# Side-chain requirements for a minibinder against a Pantoea tail fiber assembly protein

This site on a Pantoea tail fiber assembly protein mixes aromatic and aliphatic side chains with charged groups and exposed backbone. A binder has to cover the nonpolar surface without stripping water from polar groups and leaving them unpaired.

Target sequence: MAKYARIDNGSVAEIFETEQDITKLFHPDLIWVDITNVDPSPEYGWIYKAKKFSKPQIDYKLINDNRKQELRLSAESNISVLQYAADLEMATPEESTLLTSWKKYLVLLSRVNTDTESEVDWPEQPVSAFN

Starting 66-residue minibinder: SEEIEEMLDELAWRASYDKEAAEEYIRMANEALREGALSPEHADFARVRIRFYRRRYGIPPNFGLQ

The predicted pose of the binder on its target:
Amino acid sequence: MAKYARIDNGSVAEIFETEQDITKLFHPDLIWVDITNVDPSPEYGWIYKAKKFSKPQIDYKLINDNRKQELRLSAESNISVLQYAADLEMATPEESTLLTSWKKYLVLLSRVNTDTESEVDWPEQPVSAFN
Amino acid sequence: SEEIEEMLDELAWRASYDKEAAEEYIRMANEALREGALSPEHADFARVRIRFYRRRYGIPPNFGLQ
């Protein structure tokens, strides 16, 4: 049983194991690399360059910073309309409760540390957005 | 036979990029396997190719038996 990585645009696009000659099975333009004895074993998304495999570099800070900003903007949008309703004394009890929930969410979100090398545990958004 | 084997190989090349070709391959290869129409090498290829196409395209294992 041999293990193969298909290379597409310089990275691992799929993994397939077979005892058969991989060059006879599929379209000849597909690029397969025998990884049976490669340690650590390459996985989907790994980079293949100069006949070497490497894990892709994940910029967790960038990903988490972008996610935090996206969540903040969404929360601010939901708060904006609800705050106008409250200021104009037009808010329903449900809207007032939702406004408080979004404000609490934004406070919790502001405390999230995105300067890490891992995925972040995001606070749960309120059940429904007004917009 | 060599004719069926050539047809299956041509289908396999297209099936690398085309789900409908993979489905046609599965139908023809299963029939050829049942009839004993493939060399041992091409019978092995057929079993491997069917497993690969099912996984890649999400084709259910009972496909072609309806």

All structures and effects described here are computed, and none is measured. Each round alters the running best, initially the starting design, and every changed residue belongs to the binder.

## Round 1: Trp13 to Gln and Phe45 to Ser

Trp13, in helix 1, rests on target His27 and Pro28. Phe45, in helix 3, covers target Gln20, Lys24 and Leu25. Where both changes are made, predicted affinity falls sharply. No reliable complex emerges. Losing aromatic surface is a plausible cause, but neither change is tested alone.

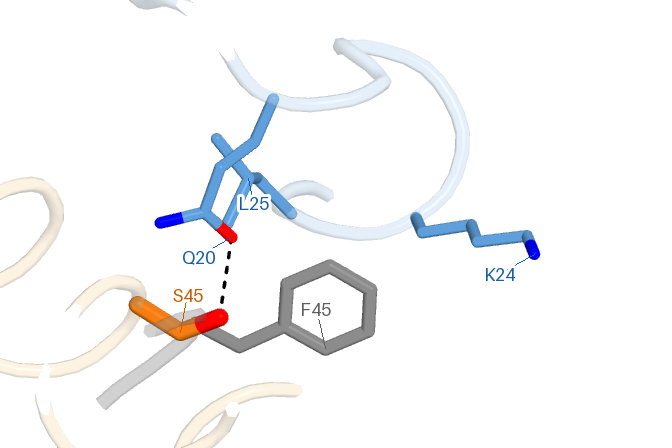
Phe45 to Ser, with the old side chain gray, the new one orange and target Gln20, Lys24 and Leu25 blue. In every panel, a dashed line is a polar contact in that particular model; the text goes by what most predictions agree on, which may be fewer bonds.

## Round 2: Val48 to Arg

Val48, in helix 3, touches target Phe16 and Leu25. The Arg variant behaves in the model as a severely compromised binder. Its placement is uncertain, probably because a long, charged side chain fits poorly against these nonpolar residues.

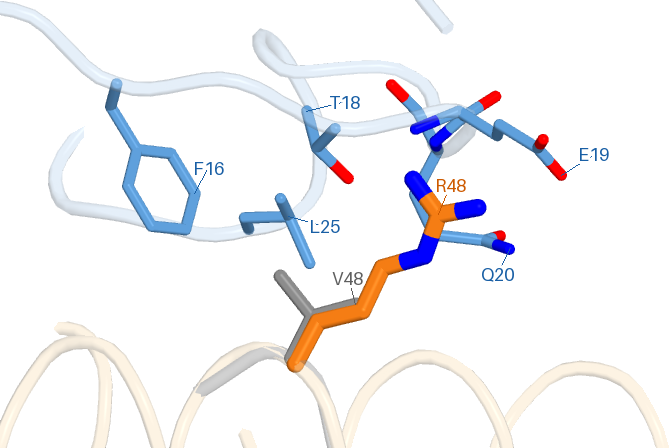
Val48 to Arg, overlaid on the earlier pose near target Phe16 and Leu25.

## Round 3: Phe45 to Asn and Val48 to Ala

Phe45 and Val48 share target Leu25, the former also reaching Gln20 and Lys24 and the latter Phe16. The double mutant is expected to bind more avidly than the running best, and both changes are carried forward. Each new residue touches only Leu25. Smaller side chains may let helix 3 settle more comfortably, although the credit cannot be divided between them.

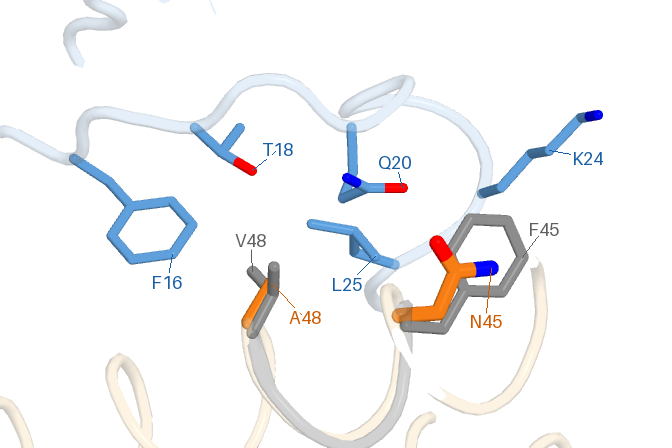
Phe45 to Asn and Val48 to Ala, with target Phe16, Gln20, Lys24 and Leu25.

## Round 4: Phe52 to Met and Arg55 to Tyr

In helix 3, Phe52 sits against target Glu14, Phe16, Phe26 and Trp32, while Arg55 grazes target Ile15. For this variant, computed affinity declines steeply. The model finds no dependable binding mode. Flexible methionine may be a poor substitute for a flat ring among aromatics, though Tyr55 could also contribute.

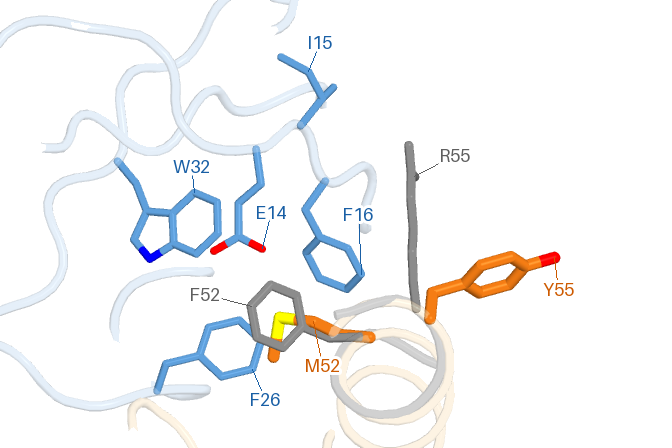
Phe52 to Met and Arg55 to Tyr, overlaid on the earlier pose near target Ile15, Phe16, Phe26 and Trp32.

## Round 5: Phe52 to Val and Arg55 to Gln

These changes again replace Phe52 in the target's aromatic cluster and Arg55 beside target Ile15. This form is predicted to grip far less tightly. Its contacts cannot be assigned, but valine is probably too short to fill the space the ring leaves.

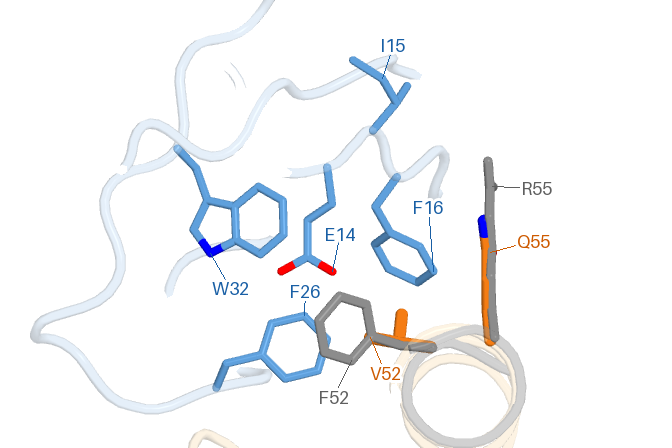
Phe52 to Val and Arg55 to Gln, overlaid on the earlier pose near target Ile15, Phe16, Phe26 and Trp32.

## Round 6: Tyr17 to Phe and Phe52 to Tyr

Tyr17, in helix 1, lies on target His27 and Leu30, and Phe52 occupies the aromatic cluster. Where the first loses a hydroxyl and the second gains one, modelled affinity is roughly preserved, and the running best stands. Both rings keep their partners, Tyr52 adds a hydrogen bond to target Glu14, and binder Ser16 now meets target Leu30. Retained ring packing may account for the similar result.

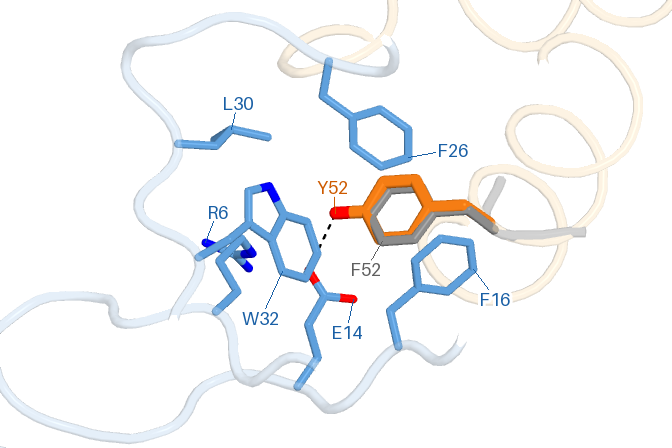
Phe52 to Tyr, with target Glu14, Phe16, Phe26 and Trp32.

## Round 7: Phe52 to Leu and Arg55 to Gln

Phe52 contacts target Glu14 as well as the aromatics, and Arg55 skims target Ile15. This variant behaves as a much poorer binder in the prediction. Leu52 keeps the aromatic neighbours but loses Glu14, Gln55 hydrogen-bonds to the Ile15 backbone, and the salt bridge from binder Glu41 to target Lys24 disappears. Hydrophobicity alone may be insufficient at position 52.

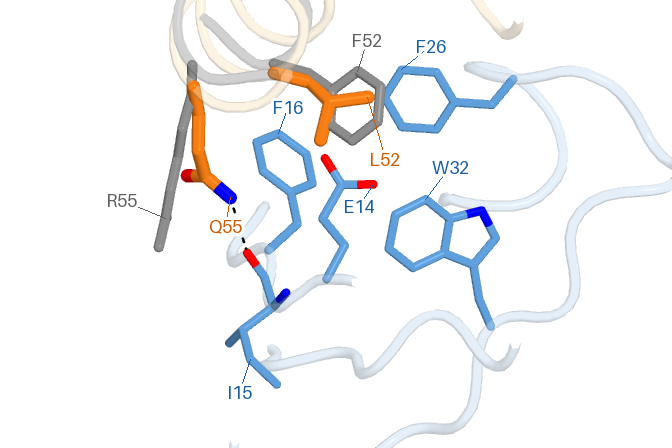
Phe52 to Leu and Arg55 to Gln, with target Glu14, Ile15, Phe16, Phe26 and Trp32.

## Round 8: Phe52 to Tyr

Phe52, against target Glu14 and the aromatic cluster, now changes alone. The mutant is expected to bind far less avidly than the running best. Tyr52 retains the packing and bonds to Glu14 as in round 6, so the contacts do not explain the loss. Burying the hydroxyl may carry a cost that Phe17 somehow offsets in that round.

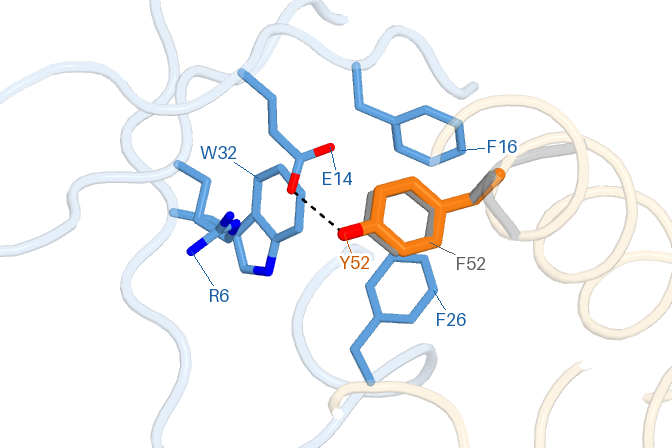
Phe52 to Tyr, with target Arg6, Glu14, Phe16, Phe26 and Trp32.

## Round 9: Arg51 to Asp and Phe52 to Ile

Arg51, in helix 3, lies along target Phe16 and hydrogen-bonds to the target's Glu17 backbone, next to Phe52 in the cluster. For this variant, predicted affinity declines greatly. No trustworthy arrangement is found. Aspartate lacks arginine's reach and hydrogen-bond donors, and isoleucine lacks the ring, so either could be responsible.

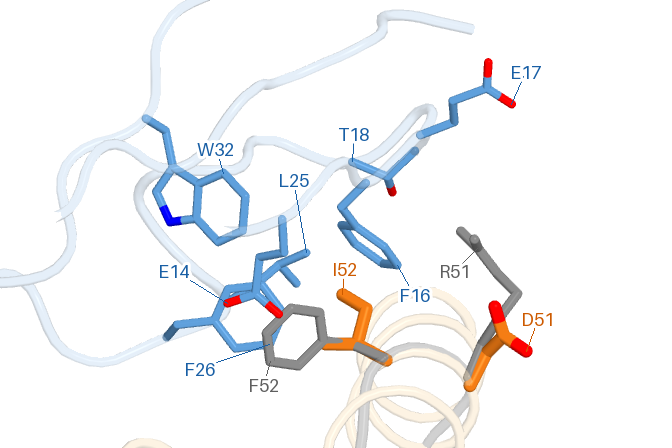
Arg51 to Asp and Phe52 to Ile, overlaid on the earlier pose near target Phe16, Glu17, Phe26 and Trp32.

## Round 10: Ala48 to Val and Arg56 to Phe

Ala48 touches target Leu25. Arg56, in helix 3, forms a salt bridge with target Glu14 near the like charge of target Arg6. This form grips much less tightly in the model.

Val48 adds target Phe16 and Gln20, while Phe56 leans on Arg6 and forfeits the salt bridge. Some packing appears elsewhere, but binder Tyr17 leaves target Leu30, and binder Glu41 and Arg49 lose their polar links to target Lys24. Both the missing charge and a shifted helix are plausible causes.

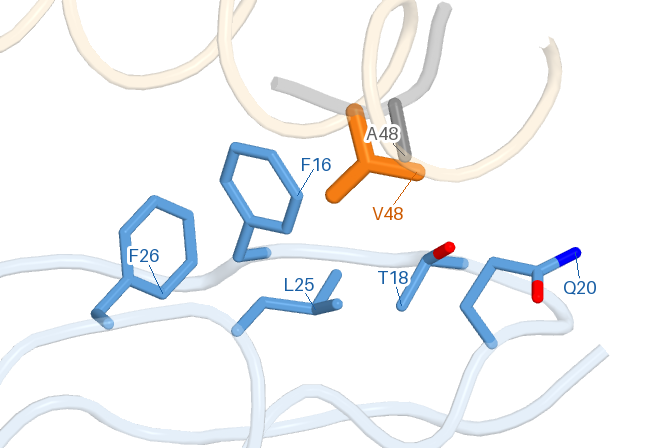
Ala48 to Val, with target Phe16, Gln20 and Leu25.

## Round 11: Arg49 to Lys and Phe52 to Ile

Arg49, in helix 3, hydrogen-bonds to the backbone of target Lys24 and Leu25 and rests against Leu25, while Phe52 fills the cluster. Where both are replaced, computed affinity drops heavily. The binder has no well-defined placement. Lysine keeps the charge but may not reproduce arginine's hydrogen bonds, and losing the ring could suffice by itself.

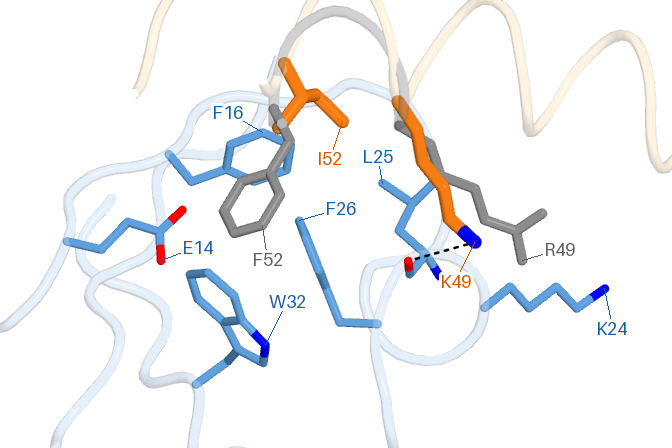
Arg49 to Lys and Phe52 to Ile, with target Phe16, Lys24, Leu25 and Phe26.

## Round 12: Arg49 to Trp

Here only Arg49, the partner of the target's Lys24 and Leu25 backbone, changes. The variant is modelled as a badly compromised binder. It adopts no reliable pose, probably because a bulky indole cannot bridge backbone carbonyls as a guanidinium group does.

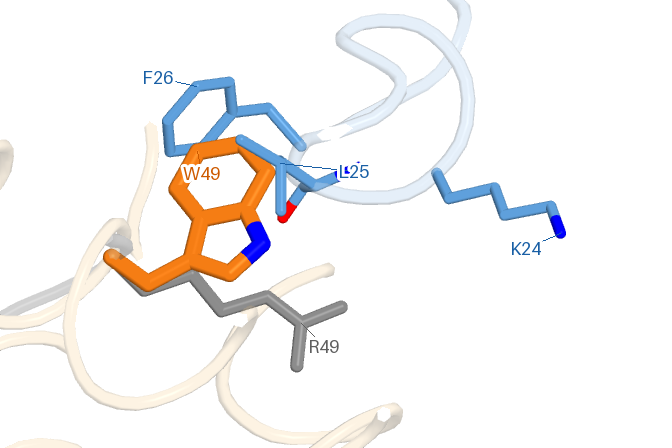
Arg49 to Trp, overlaid on the earlier pose near target Lys24, Leu25 and Phe26.

## Round 13: Asn45 to Leu and Phe52 to Tyr

Asn45 touches target Leu25, and Phe52 meets the aromatic cluster. The mutant is predicted to bind much less avidly than the running best. Its interface is unresolved. Since Tyr52 alone gives a large predicted loss, little can be inferred about Leu45.

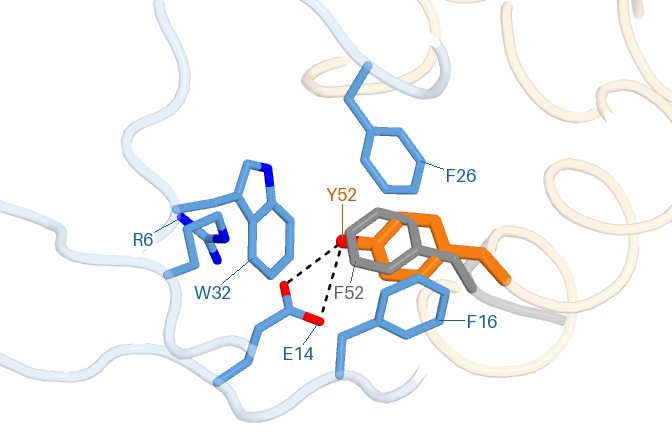
Phe52 to Tyr, with target Glu14, Phe16, Phe26 and Trp32.

## Round 14: Arg55 to Met

Arg55 makes only glancing contact with target Ile15. For the Met variant, predicted affinity improves, and it becomes the running best. Met55 merely brushes target Ile15 and Phe16, so contacts explain little. An uncharged side chain may better suit this nonpolar rim.

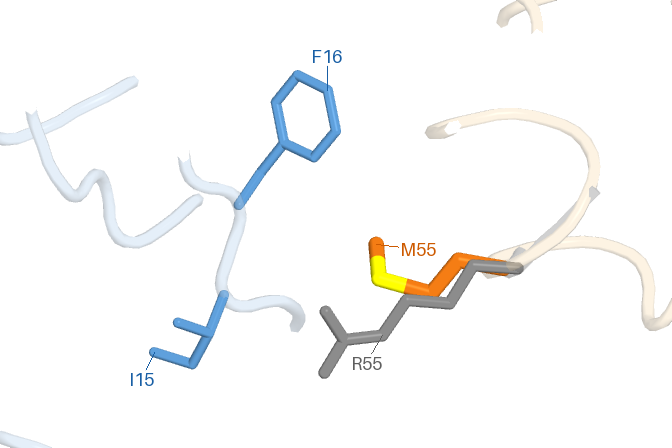
Arg55 to Met, with target Ile15 and Phe16.

## Round 15: Ala48 to His

Ala48 sits against target Leu25. The His form is expected to grip far less tightly. It cannot be placed with confidence, which, together with the earlier arginine, suggests that this position has little room for a large polar group.

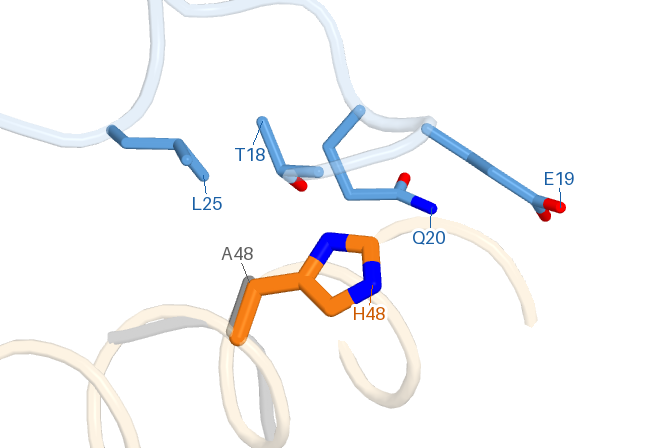
Ala48 to His, overlaid on the earlier pose near target Thr18, Gln20 and Leu25.

## Round 16: Tyr53 to Phe

Tyr53, in helix 3, contacts target Phe26. Where its hydroxyl is removed, computed affinity is essentially preserved, and the change is not retained. Phe53 makes the same contact, suggesting that the ring does the work.

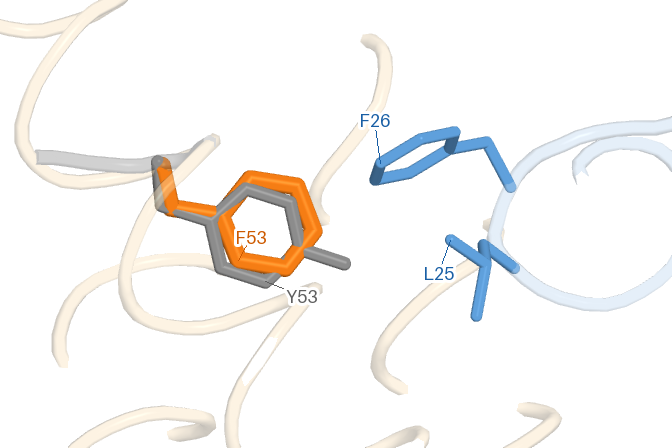
Tyr53 to Phe, with target Leu25 and Phe26.

## Round 17: Trp13 to Lys and Tyr53 to Leu

Trp13 covers target His27 and Pro28, and Tyr53 meets Phe26 in the same target loop. This variant behaves as a far weaker binder in the model. No convincing complex forms. The loop may need broad aromatic faces, though the two changes are not separated.

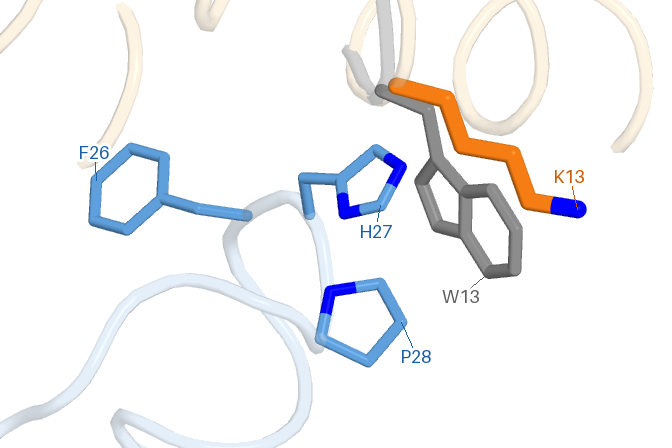
Trp13 to Lys, overlaid on the earlier pose near target Phe26, His27 and Pro28.

## Phe45 to Asn, Val48 to Ala and Arg55 to Met together

The overall best is the round 14 design, which carries these three changes. It is predicted to bind far better than the starting design, with a confidently modelled interface.

Final sequence: SEEIEEMLDELAWRASYDKEAAEEYIRMANEALREGALSPEHADNARARIRFYRMRYGIPPNFGLQ

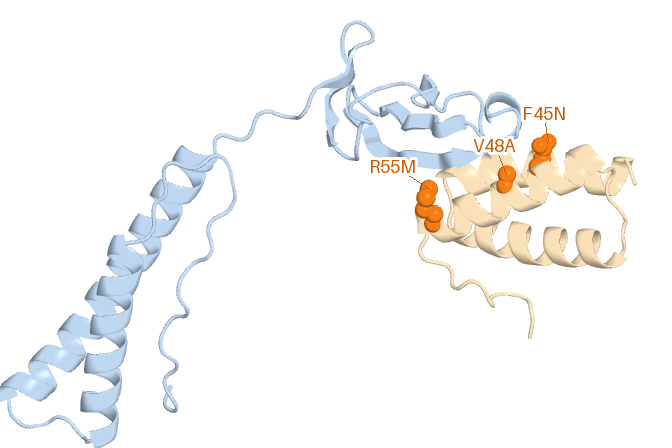
The whole final complex, with the target pale blue, the binder pale orange and side chains that differ from the start as orange spheres.

The predictions favor a binder that centres Phe52 on target Phe16, Phe26 and Trp32. Every nonaromatic replacement fares poorly, although always alongside another change, and tyrosine is tolerated only with Phe17. They also favor rings along the target loop from Phe26 to Leu30: tryptophan at binder position 13, and tyrosine or phenylalanine at 17 and 53.

Around this core, the favored designs keep Arg49 and Arg51 bonded to target backbone, and Glu41 and Arg56 paired with target Lys24 and Glu14. Of these binder residues, only Arg49 is tested alone. The compact pair Asn45 and Ala48 is preferred beside target Leu25, as is methionine at position 55 on the rim. The predictions argue against large polar groups at 48, tryptophan at 49 and loss of the ring at 52, and against assuming that an added contact or hydrogen bond makes a better design.